User: The target is a nuclear transport factor 2 family protein from Streptomyces.

Target sequence: MSDAVLPDWFAHALEGFTAGDMERFVKIYHPDAVHEFPIGPAPAPERLEGREAIGEYLKSVPERGKFDAIDVLSVRDMGSNPQAEGELVIEAQGRGAFHDGTPFETRYVWFVKHQDRQVRNFREYVTLRLSELPD

Starting binder: MKAREALKQFQEEQKRATKIVFEFVDKVLGQMANSDDESKEEISEIIERVLYAASKAMQEKKEELEHSLKGFDPDDNHESEVDIFARYFLGEN

This is the structural model for those sequences.
Amino acid sequence: MSDAVLPDWFAHALEGFTAGDMERFVKIYHPDAVHEFPIGPAPAPERLEGREAIGEYLKSVPERGKFDAIDVLSVRDMGSNPQAEGELVIEAQGRGAFHDGTPFETRYVWFVKHQDRQVRNFREYVTLRLSELPD
Amino acid sequence: MKAREALKQFQEEQKRATKIVFEFVDKVLGQMANSDDESKEEISEIIERVLYAASKAMQEKKEELEHSLKGFDPDDNHESEVDIFARYFLGEN
């Protein structure tokens, strides 16, 4: 159950993943933003510093496969702090297929600090599984 | 055949572990709605500790599977299972 609403600028950007428009998602990051994957999965780097590095990573995602859906399951408001005017904890799930047709599913918890309609820090915990093994 | 069954078992274990972790996270996040800012920070820290520990445990199981696949009989026709594991779970290729 959500206690907050996903900001419209974030929701619009998320649609980019299923539309194949990674630039839409990249543009919501502040130029000095940080994106972290504290425990993976490979090949994601543990930490990406700056919008340029984040953009290079995100452009590589469509090279492996295509998302069919990314669903936001819940949004929680953490309040403001000295580093951001807002902080959200978001549960989400994704599904899609690798380009060879192998289906995958992902589950996420995102910790997002934002200010002025831009992401300042994005920390992502993600798991991936295959819906069925390829032949 | 044993290698493919090991891959299937790994997938089912990840699905089950993911479900358990996310049900816990959702329950704890639900408690956050009526908490003050200091409590929200403590709850967030607890959630991150659980997420990190669960993710690390899943990574250890991936390493165990990788080791197990190397130990299968070389005359066993398991080359595709090794390639599947490397490609999709180790970030290779």
């Amino acid at each position: 159950m959500s206690d907050a609403v996903l900001p419209d600028w974030f929701a619009h950007a998320l649609e980019g993943f299923t539309a194949g428009d990674m630039e839409r998602f990249v543009k919501i990051y502040h130029p000095d933003a940080v994106h972290e994957f504290p425990i993976g999965p490979a090949p994601a780097p543990e930490r990406l510093e700056g919008r340029e590095a984040i953009g290079e990573y995100l452009k590589s995602v469509p090279e492996r496969g295509k998302f069919d859906a990314i669903d936001v399951l819940s949004v929680r408001d953490m309040g403001s702090n000295p580093q951001a005017e807002g902080e959200l904890v978001i549960e989400a799930q994704g599904r899609g297929a690798f380009h060879d047709g192998t289906p995958f599913e992902t589950r996420y918890v995102w910790f997002v600090k934002h200010q002025d309609r831009q992401v300042r820090n994005f920390r992502e915990y993600v798991t991936l599984r295959l819906s069925e093994l390829p032949d | 055949m044993k290698a493919r069954e090991a891959l299937k078992q790994f997938q089912e274990e990840q699905k089950r572990a993911t479900k358990i972790v996310f049900e816990f996270v959702d329950k704890v996040l639900g408690q956050m709605a009526n908490s003050d800012d200091e409590s929200k920070e403590e709850i967030s820290e607890i959630i991150e500790r659980v997420l990190y520990a669960a993710s690390k445990a899943m990574q250890e199981k991936k390493e165990e599977l990788e080791h197990s696949l190397k130990g299968f009989d070389p005359d066993d026709n398991h080359e595709s299972e090794v390639d599947i594991f490397a490609r999709y779970f180790l970030g290779e290729n």

Every structure and outcome here comes from computation, not from measurement.

What does Asp26Trp do? This aspartate in the binder's first helix forms a salt bridge with the target's Arg76 and sits near its like-charged Glu91.

Advisor: The variant scores far below the starting design, and its position on the target is uncertain. Tryptophan removes the charge pairing and probably brings too much bulk to a polar patch.

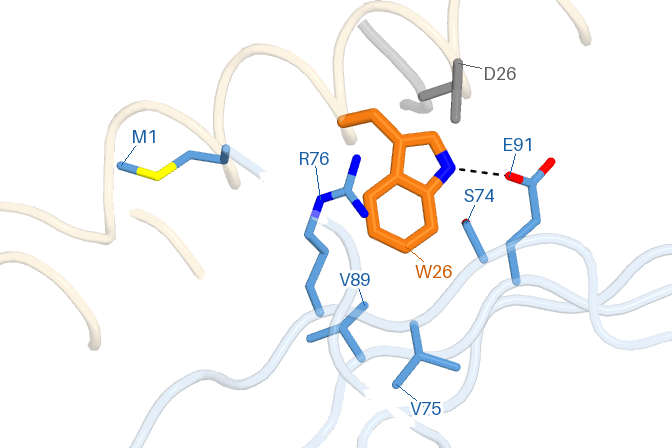
Asp26Trp near Arg76, Val89 and Glu91, with the old side chain gray, the new one orange and target residues blue. Here and below, any dashes link polar atoms that lie close in one sampled model; the discussion ignores those that don't recur across predictions.

User: What about Phe22Asn/Asp37His/Lys40Phe/Ile47Ser? Phe22 lies against the target's Arg107, Tyr108 and Val109. Lys40 hydrogen-bonds to the target's Asp77 backbone and touches Met78, while Asp37 and Ile47 only graze its Met78 and Phe111, respectively.

Advisor: It comes out far behind in the prediction, with no dependable binding arrangement. Losing the aromatic ring or the lysine's hydrogen bond could hurt, but the swaps cannot be judged separately.

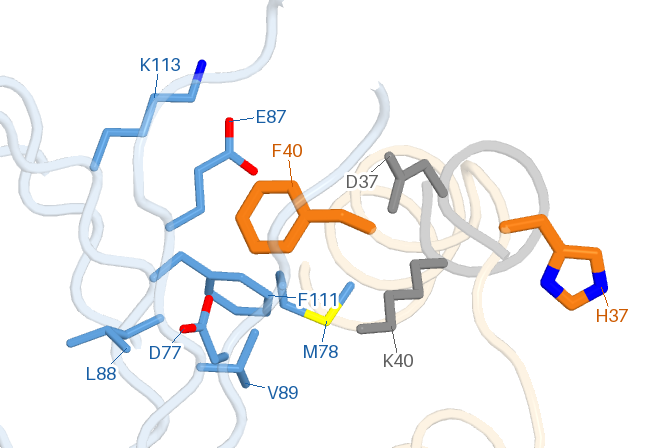
Lys40Phe and Asp37His, with the target's Asp77, Met78 and Phe111.

User: And Lys15Ser/Leu29Ile? Lys15 rests against the target's Arg129 despite their like charges. Leu29 contacts the target's Val89 and Arg76, and its backbone hydrogen-bonds to that arginine.

Advisor: This pair also scores far below the start and cannot be placed reliably. Serine offers less surface to pack, and isoleucine branches closer to the backbone, which suits a helix less well. Either could contribute.

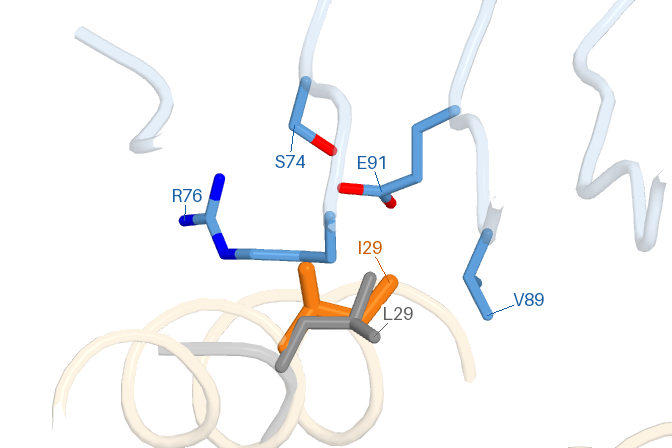
Leu29Ile beside the target's Arg76, Val89 and Glu91.

User: How does Phe22Trp/Arg87Tyr fare? Phe22 covers the target strand from Arg107 to Val109, and Arg87, in the third helix, makes a backbone hydrogen bond to the target's Arg64.

Advisor: It comes out behind. Trp22 touches the target's Arg107 and hydrogen-bonds to Thr127, and Tyr87 meets its Phe98. Despite new salt bridges elsewhere, the binder's Arg4 and Leu7 lose hold of the target's Leu133, and Arg4 also lets go of Pro134. The binder may shift at the expense of that loop.

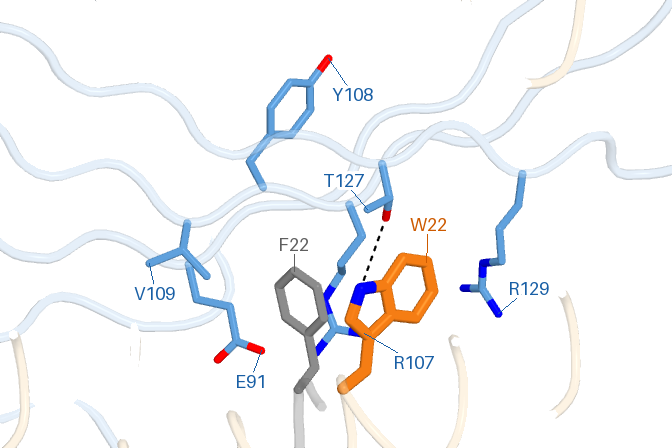
Phe22Trp, with the target's Arg107, Val109 and Thr127.

User: What happens with Leu7Asn? The leucine sits against the target's Leu133.

Advisor: The variant falls far behind in the prediction, with no clear docking position. A polar amide is a poor partner for leucine, so this hydrophobic contact probably matters.

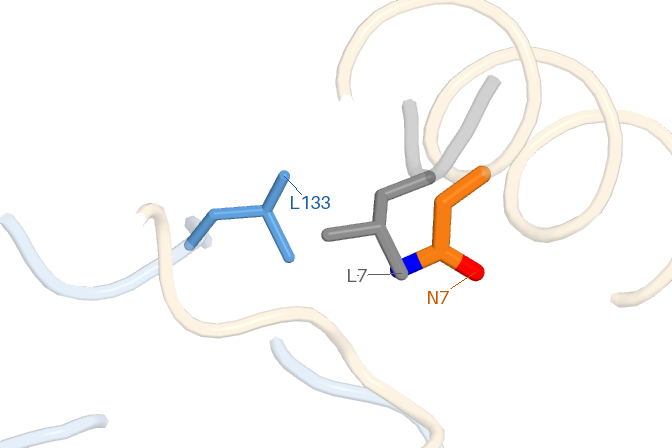
Leu7Asn laid onto the earlier design's pose, beside the target's Leu133.

User: What about Glu48Phe/Tyr52Ile in the second helix? Glu48 forms a salt bridge with the target's Arg123, hydrogen-bonds to Tyr125 and lies against that ring and Phe111. Tyr52 touches the target's Ile39.

Advisor: It scores far below the start, and no trustworthy complex emerges. Phenylalanine can make neither of the glutamate's polar bonds, a plausible cause, though the smaller residue at 52 may share the blame.

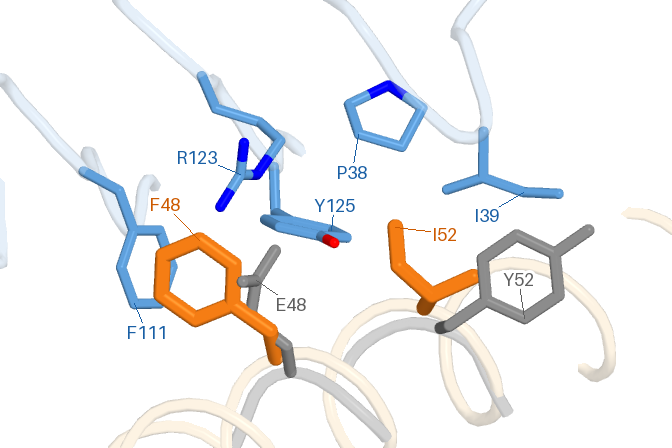
Glu48Phe/Tyr52Ile laid onto the earlier design's pose, with the target's Ile39, Phe111, Arg123 and Tyr125.

User: And Gly30Ile/Tyr88Gly? Gly30 brushes the target's Arg76. Tyr88 nestles against the target's Phe98, Thr102 and Leu130, hydrogen-bonding to Asp100 and Thr102.

Advisor: This one comes out behind, its placement unresolved. Glycine gives up all of the tyrosine's side-chain contacts and tends to loosen helices, while isoleucine might crowd the target's Arg76.

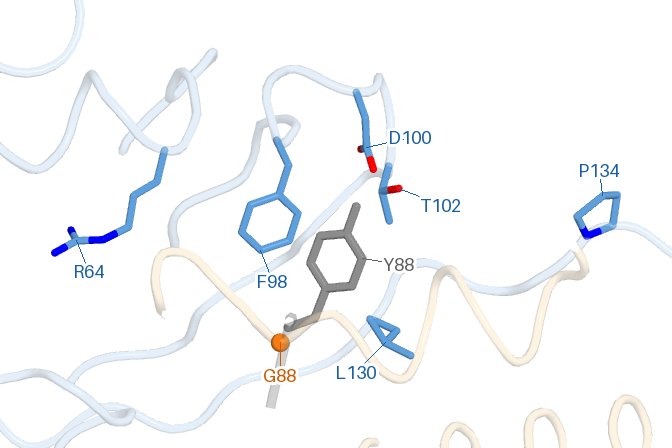
Tyr88Gly, with the target's Phe98, Asp100, Thr102 and Leu130.

User: What does Lys56Arg do? The lysine leans on the target's Ile39.

Advisor: It scores below the start and has no reliable pose. The positive charge is preserved, and the contacts do not explain the drop.

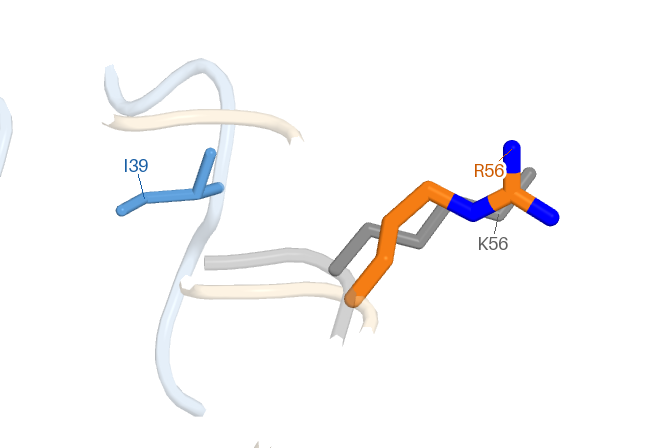
Lys56Arg beside the target's Ile39.

User: How about Phe22Tyr/Lys40Leu/Leu51Phe/Lys56Glu? On the target, Phe22 meets Arg107 through Val109, Lys40 holds Asp77 and Met78, Leu51 fits against Val109, Phe111 and Tyr125, and Lys56 touches Ile39.

Advisor: The prediction puts it far behind, without a credible binding position. It enlarges two packing residues, removes a hydrogen bond donor and reverses a charge, so no single cause stands out.

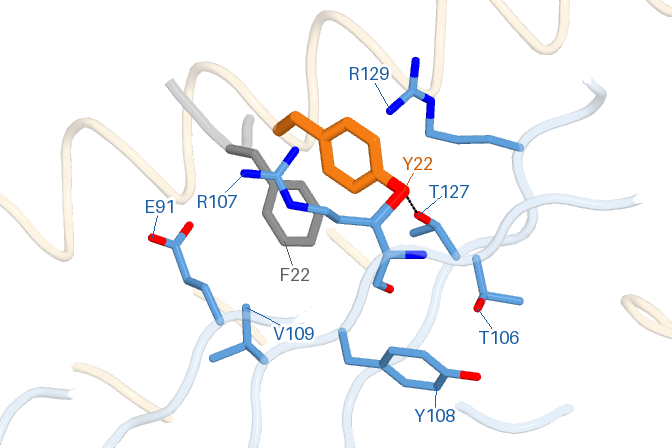
Phe22Tyr, with the target's Arg107, Tyr108 and Val109.

User: And Leu29Phe, where the leucine meets the target's Arg76 and Val89?

Advisor: It comes out behind, and where it binds is unclear. Both side chains are hydrophobic, so the site may prefer leucine's shape to a rigid ring.

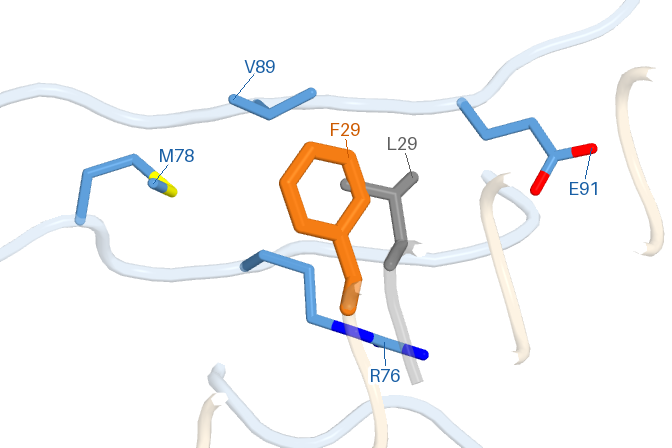
Leu29Phe near the target's Arg76, Met78 and Val89.

User: What about Thr18Leu? The threonine touches the target's Arg107.

Advisor: This variant scores below the start, again without a settled pose. One possibility is that a purely hydrophobic side chain suits these polar surroundings poorly.

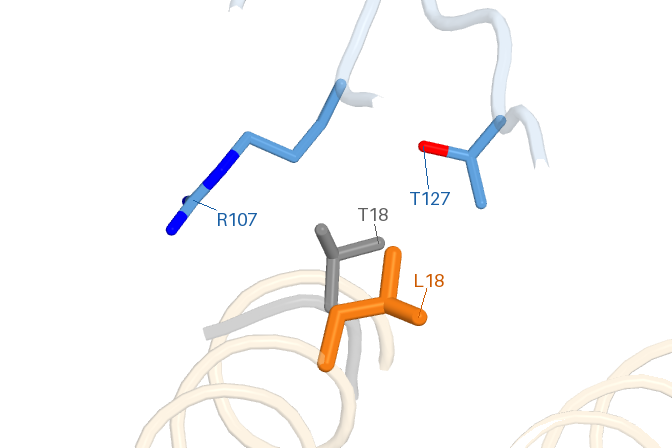
Thr18Leu, with the target's Arg107 and Thr127.

User: What happens with Lys19Asp? This lysine has no lasting contact with the target.

Advisor: It comes out ahead in the prediction and becomes the running best. Asp19 has no consistent target contact either, so direct contacts do not explain the gain. A negative charge may be more welcome near the target's arginines.

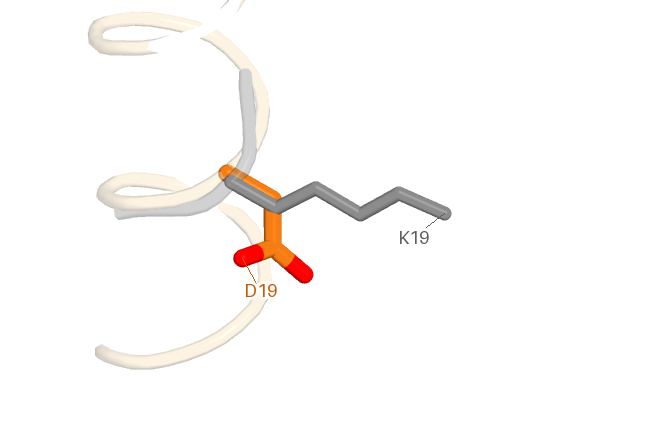
Lys19Asp, with no target residue close enough to be drawn.

User: With Asp19 kept, what does Leu7Met/Gln11Met do? Leu7 touches the target's Leu133, and Gln11 hydrogen-bonds to the backbone of its Leu130.

Advisor: It scores above the running best, and both swaps carry forward. Met7 still meets the target's Leu133, while Met11 lies along Leu130, Ser131, Glu132 and Leu133. The binder's Lys15 also gains a backbone hydrogen bond to the target's Arg129. Broader coverage of this loop by flexible, nonpolar side chains probably outweighs the glutamine's lost bond, though neither swap is tested alone.

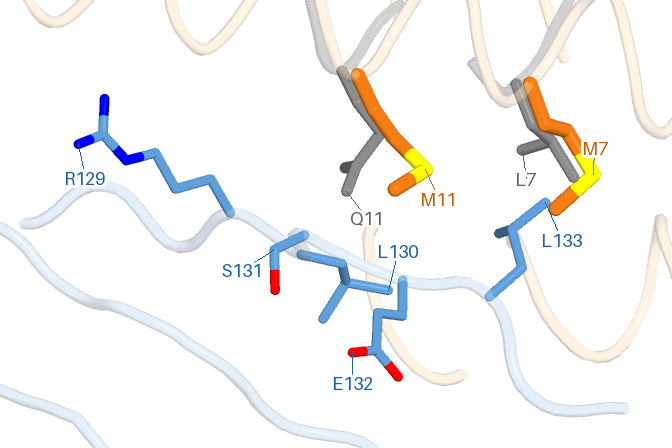
Gln11Met and Leu7Met, with the target's Arg129 through Leu133.

User: And Leu29Phe/Phe89Tyr on that design? Leu29 now touches the target's Arg76, Val89 and Glu91, and Phe89 its Leu130.

Advisor: The pair comes out behind the running best. Phe29 additionally reaches the target's Val109, and Tyr89 its Arg129. However, Met11 loses the target's Ser131, and Lys15 loses its backbone bond to Arg129. The added bulk may nudge the first helix out of place, consistent with Leu29Phe scoring lower alone.

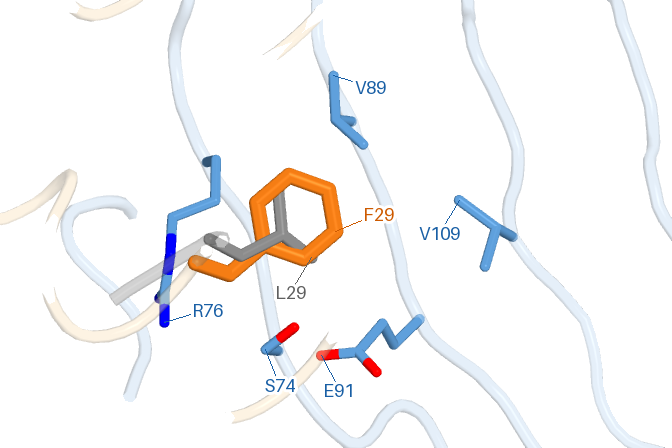
Leu29Phe, with the target's Arg76, Val89, Glu91 and Val109.

User: What about Lys15Ala? The lysine lies against the target's like-charged Arg129 and makes that backbone hydrogen bond with it.

Advisor: It scores below the running best. Ala15 still touches the target's Arg129, but the hydrogen bond is gone. The long side chain apparently contributes more than its charge repulsion costs, which also fits the earlier variant with serine here.

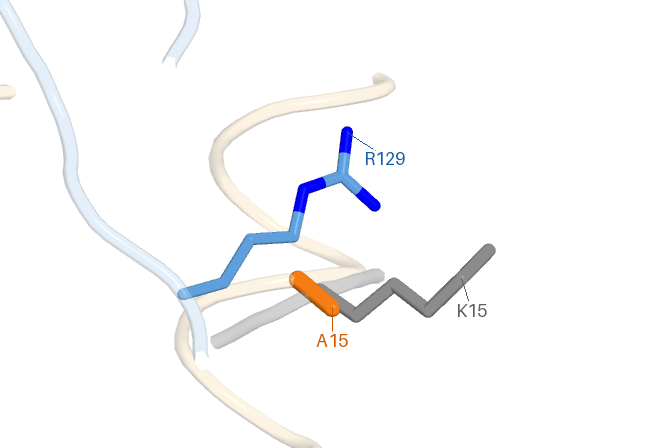
Lys15Ala beside the target's Arg129.

User: How does Asp19Glu/Leu51Pro fare? In the running best, Asp19 now forms a salt bridge with the target's Arg129, and Leu51 rests on its Val109 and Tyr125.

Advisor: It lands far behind in the prediction, with no convincing complex. Proline is the likelier cause, since it disrupts helical hydrogen bonding whereas glutamate keeps the charge, but the two are not separated.

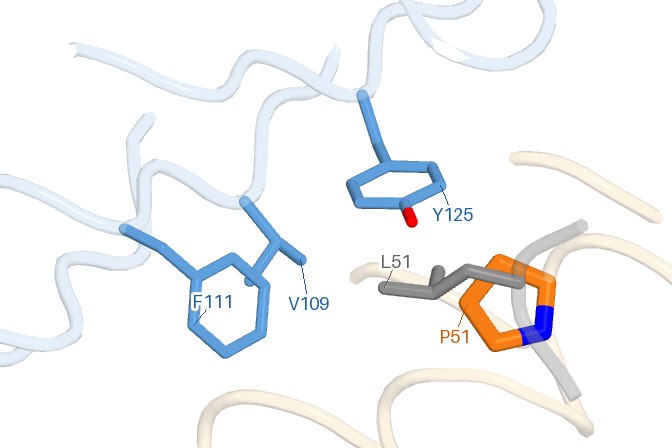
Leu51Pro laid onto the earlier design's pose, with the target's Val109, Phe111 and Tyr125.

User: And Thr18Gln/Asn34Thr/Ser44Ala/Ser55Leu? Thr18 only skims the target's Arg107, Thr127 and Arg129, and Asn34 makes no regular contact. Ser44 touches the target's Met78, and Ser55 its Ile39.

Advisor: This variant scores above the running best and replaces it. Gln18 lies against the target's Thr127 and hydrogen-bonds to Arg129 and the Leu128 backbone, bonds a leucine side chain could not make. Leu55 spans the target's Ile39, Tyr125 and Thr127. Ala44 keeps the Met78 contact, and Thr34 stays clear of the target. Although Lys15 loses its backbone bond, the new polar bonds and fuller packing plausibly explain the gain, with no one swap proven responsible.

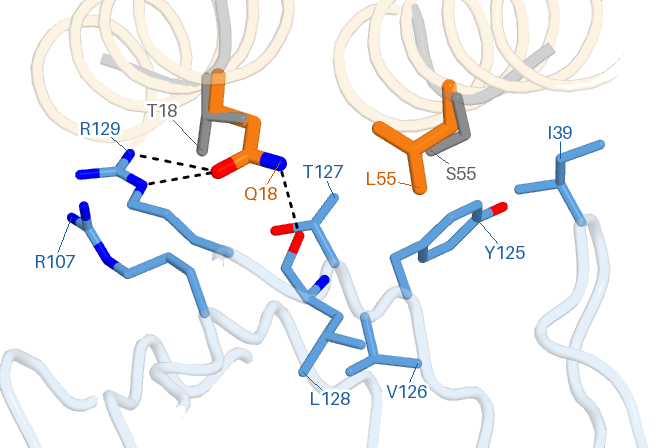
Ser55Leu and Thr18Gln, with the target's Ile39, Tyr125, Thr127, Leu128 and Arg129.

User: Which design is best overall?

Advisor: That last variant, carrying Leu7Met/Gln11Met/Thr18Gln/Lys19Asp/Asn34Thr/Ser44Ala/Ser55Leu. It comes out far ahead of the start, with a confidently predicted interface.

Final binder: MKAREAMKQFMEEQKRAQDIVFEFVDKVLGQMATSDDESKEEIAEIIERVLYAALKAMQEKKEELEHSLKGFDPDDNHESEVDIFARYFLGEN

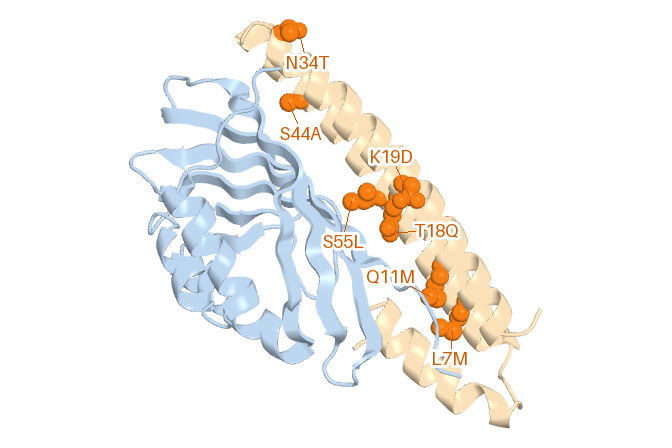
The whole final complex, with the target pale blue, the binder pale orange and side chains that differ from the start as orange spheres.

User: What does this target want from a binder?

Advisor: The predictions favor nonpolar side chains at binder positions 7 and 11, covering the target's loop from Leu130 to Leu133, with Arg4 bonding to the loop's end. Around the target's Arg129, they favor a long side chain at 15, a hydrogen-bonding glutamine at 18 and an aspartate at 19.

Across the target's strands, the best design keeps Phe22 over Arg107 and Val109, Leu29 against Arg76 and Val89, and Leu51 on Val109 and Tyr125, and adds Leu55 as a bridge to Ile39. Its polar anchors are Glu48, paired with the target's Arg123 and Tyr125, and Lys40, bonded to its Asp77 backbone. Tyr88 and Phe89 cover the target's Phe98 and Leu130. Apart from Leu29, the evidence for these comes from combined swaps.

Taken singly, the predictions disfavor asparagine at 7, alanine at 15, leucine at 18, tryptophan at 26, phenylalanine at 29 and arginine at 56. Combined swaps also suggest avoiding proline at 51 and preserving Glu48 and Tyr88. Added bulk seems to pay only when it leaves the modelled grip on the target's Arg129 to Leu133 stretch largely intact.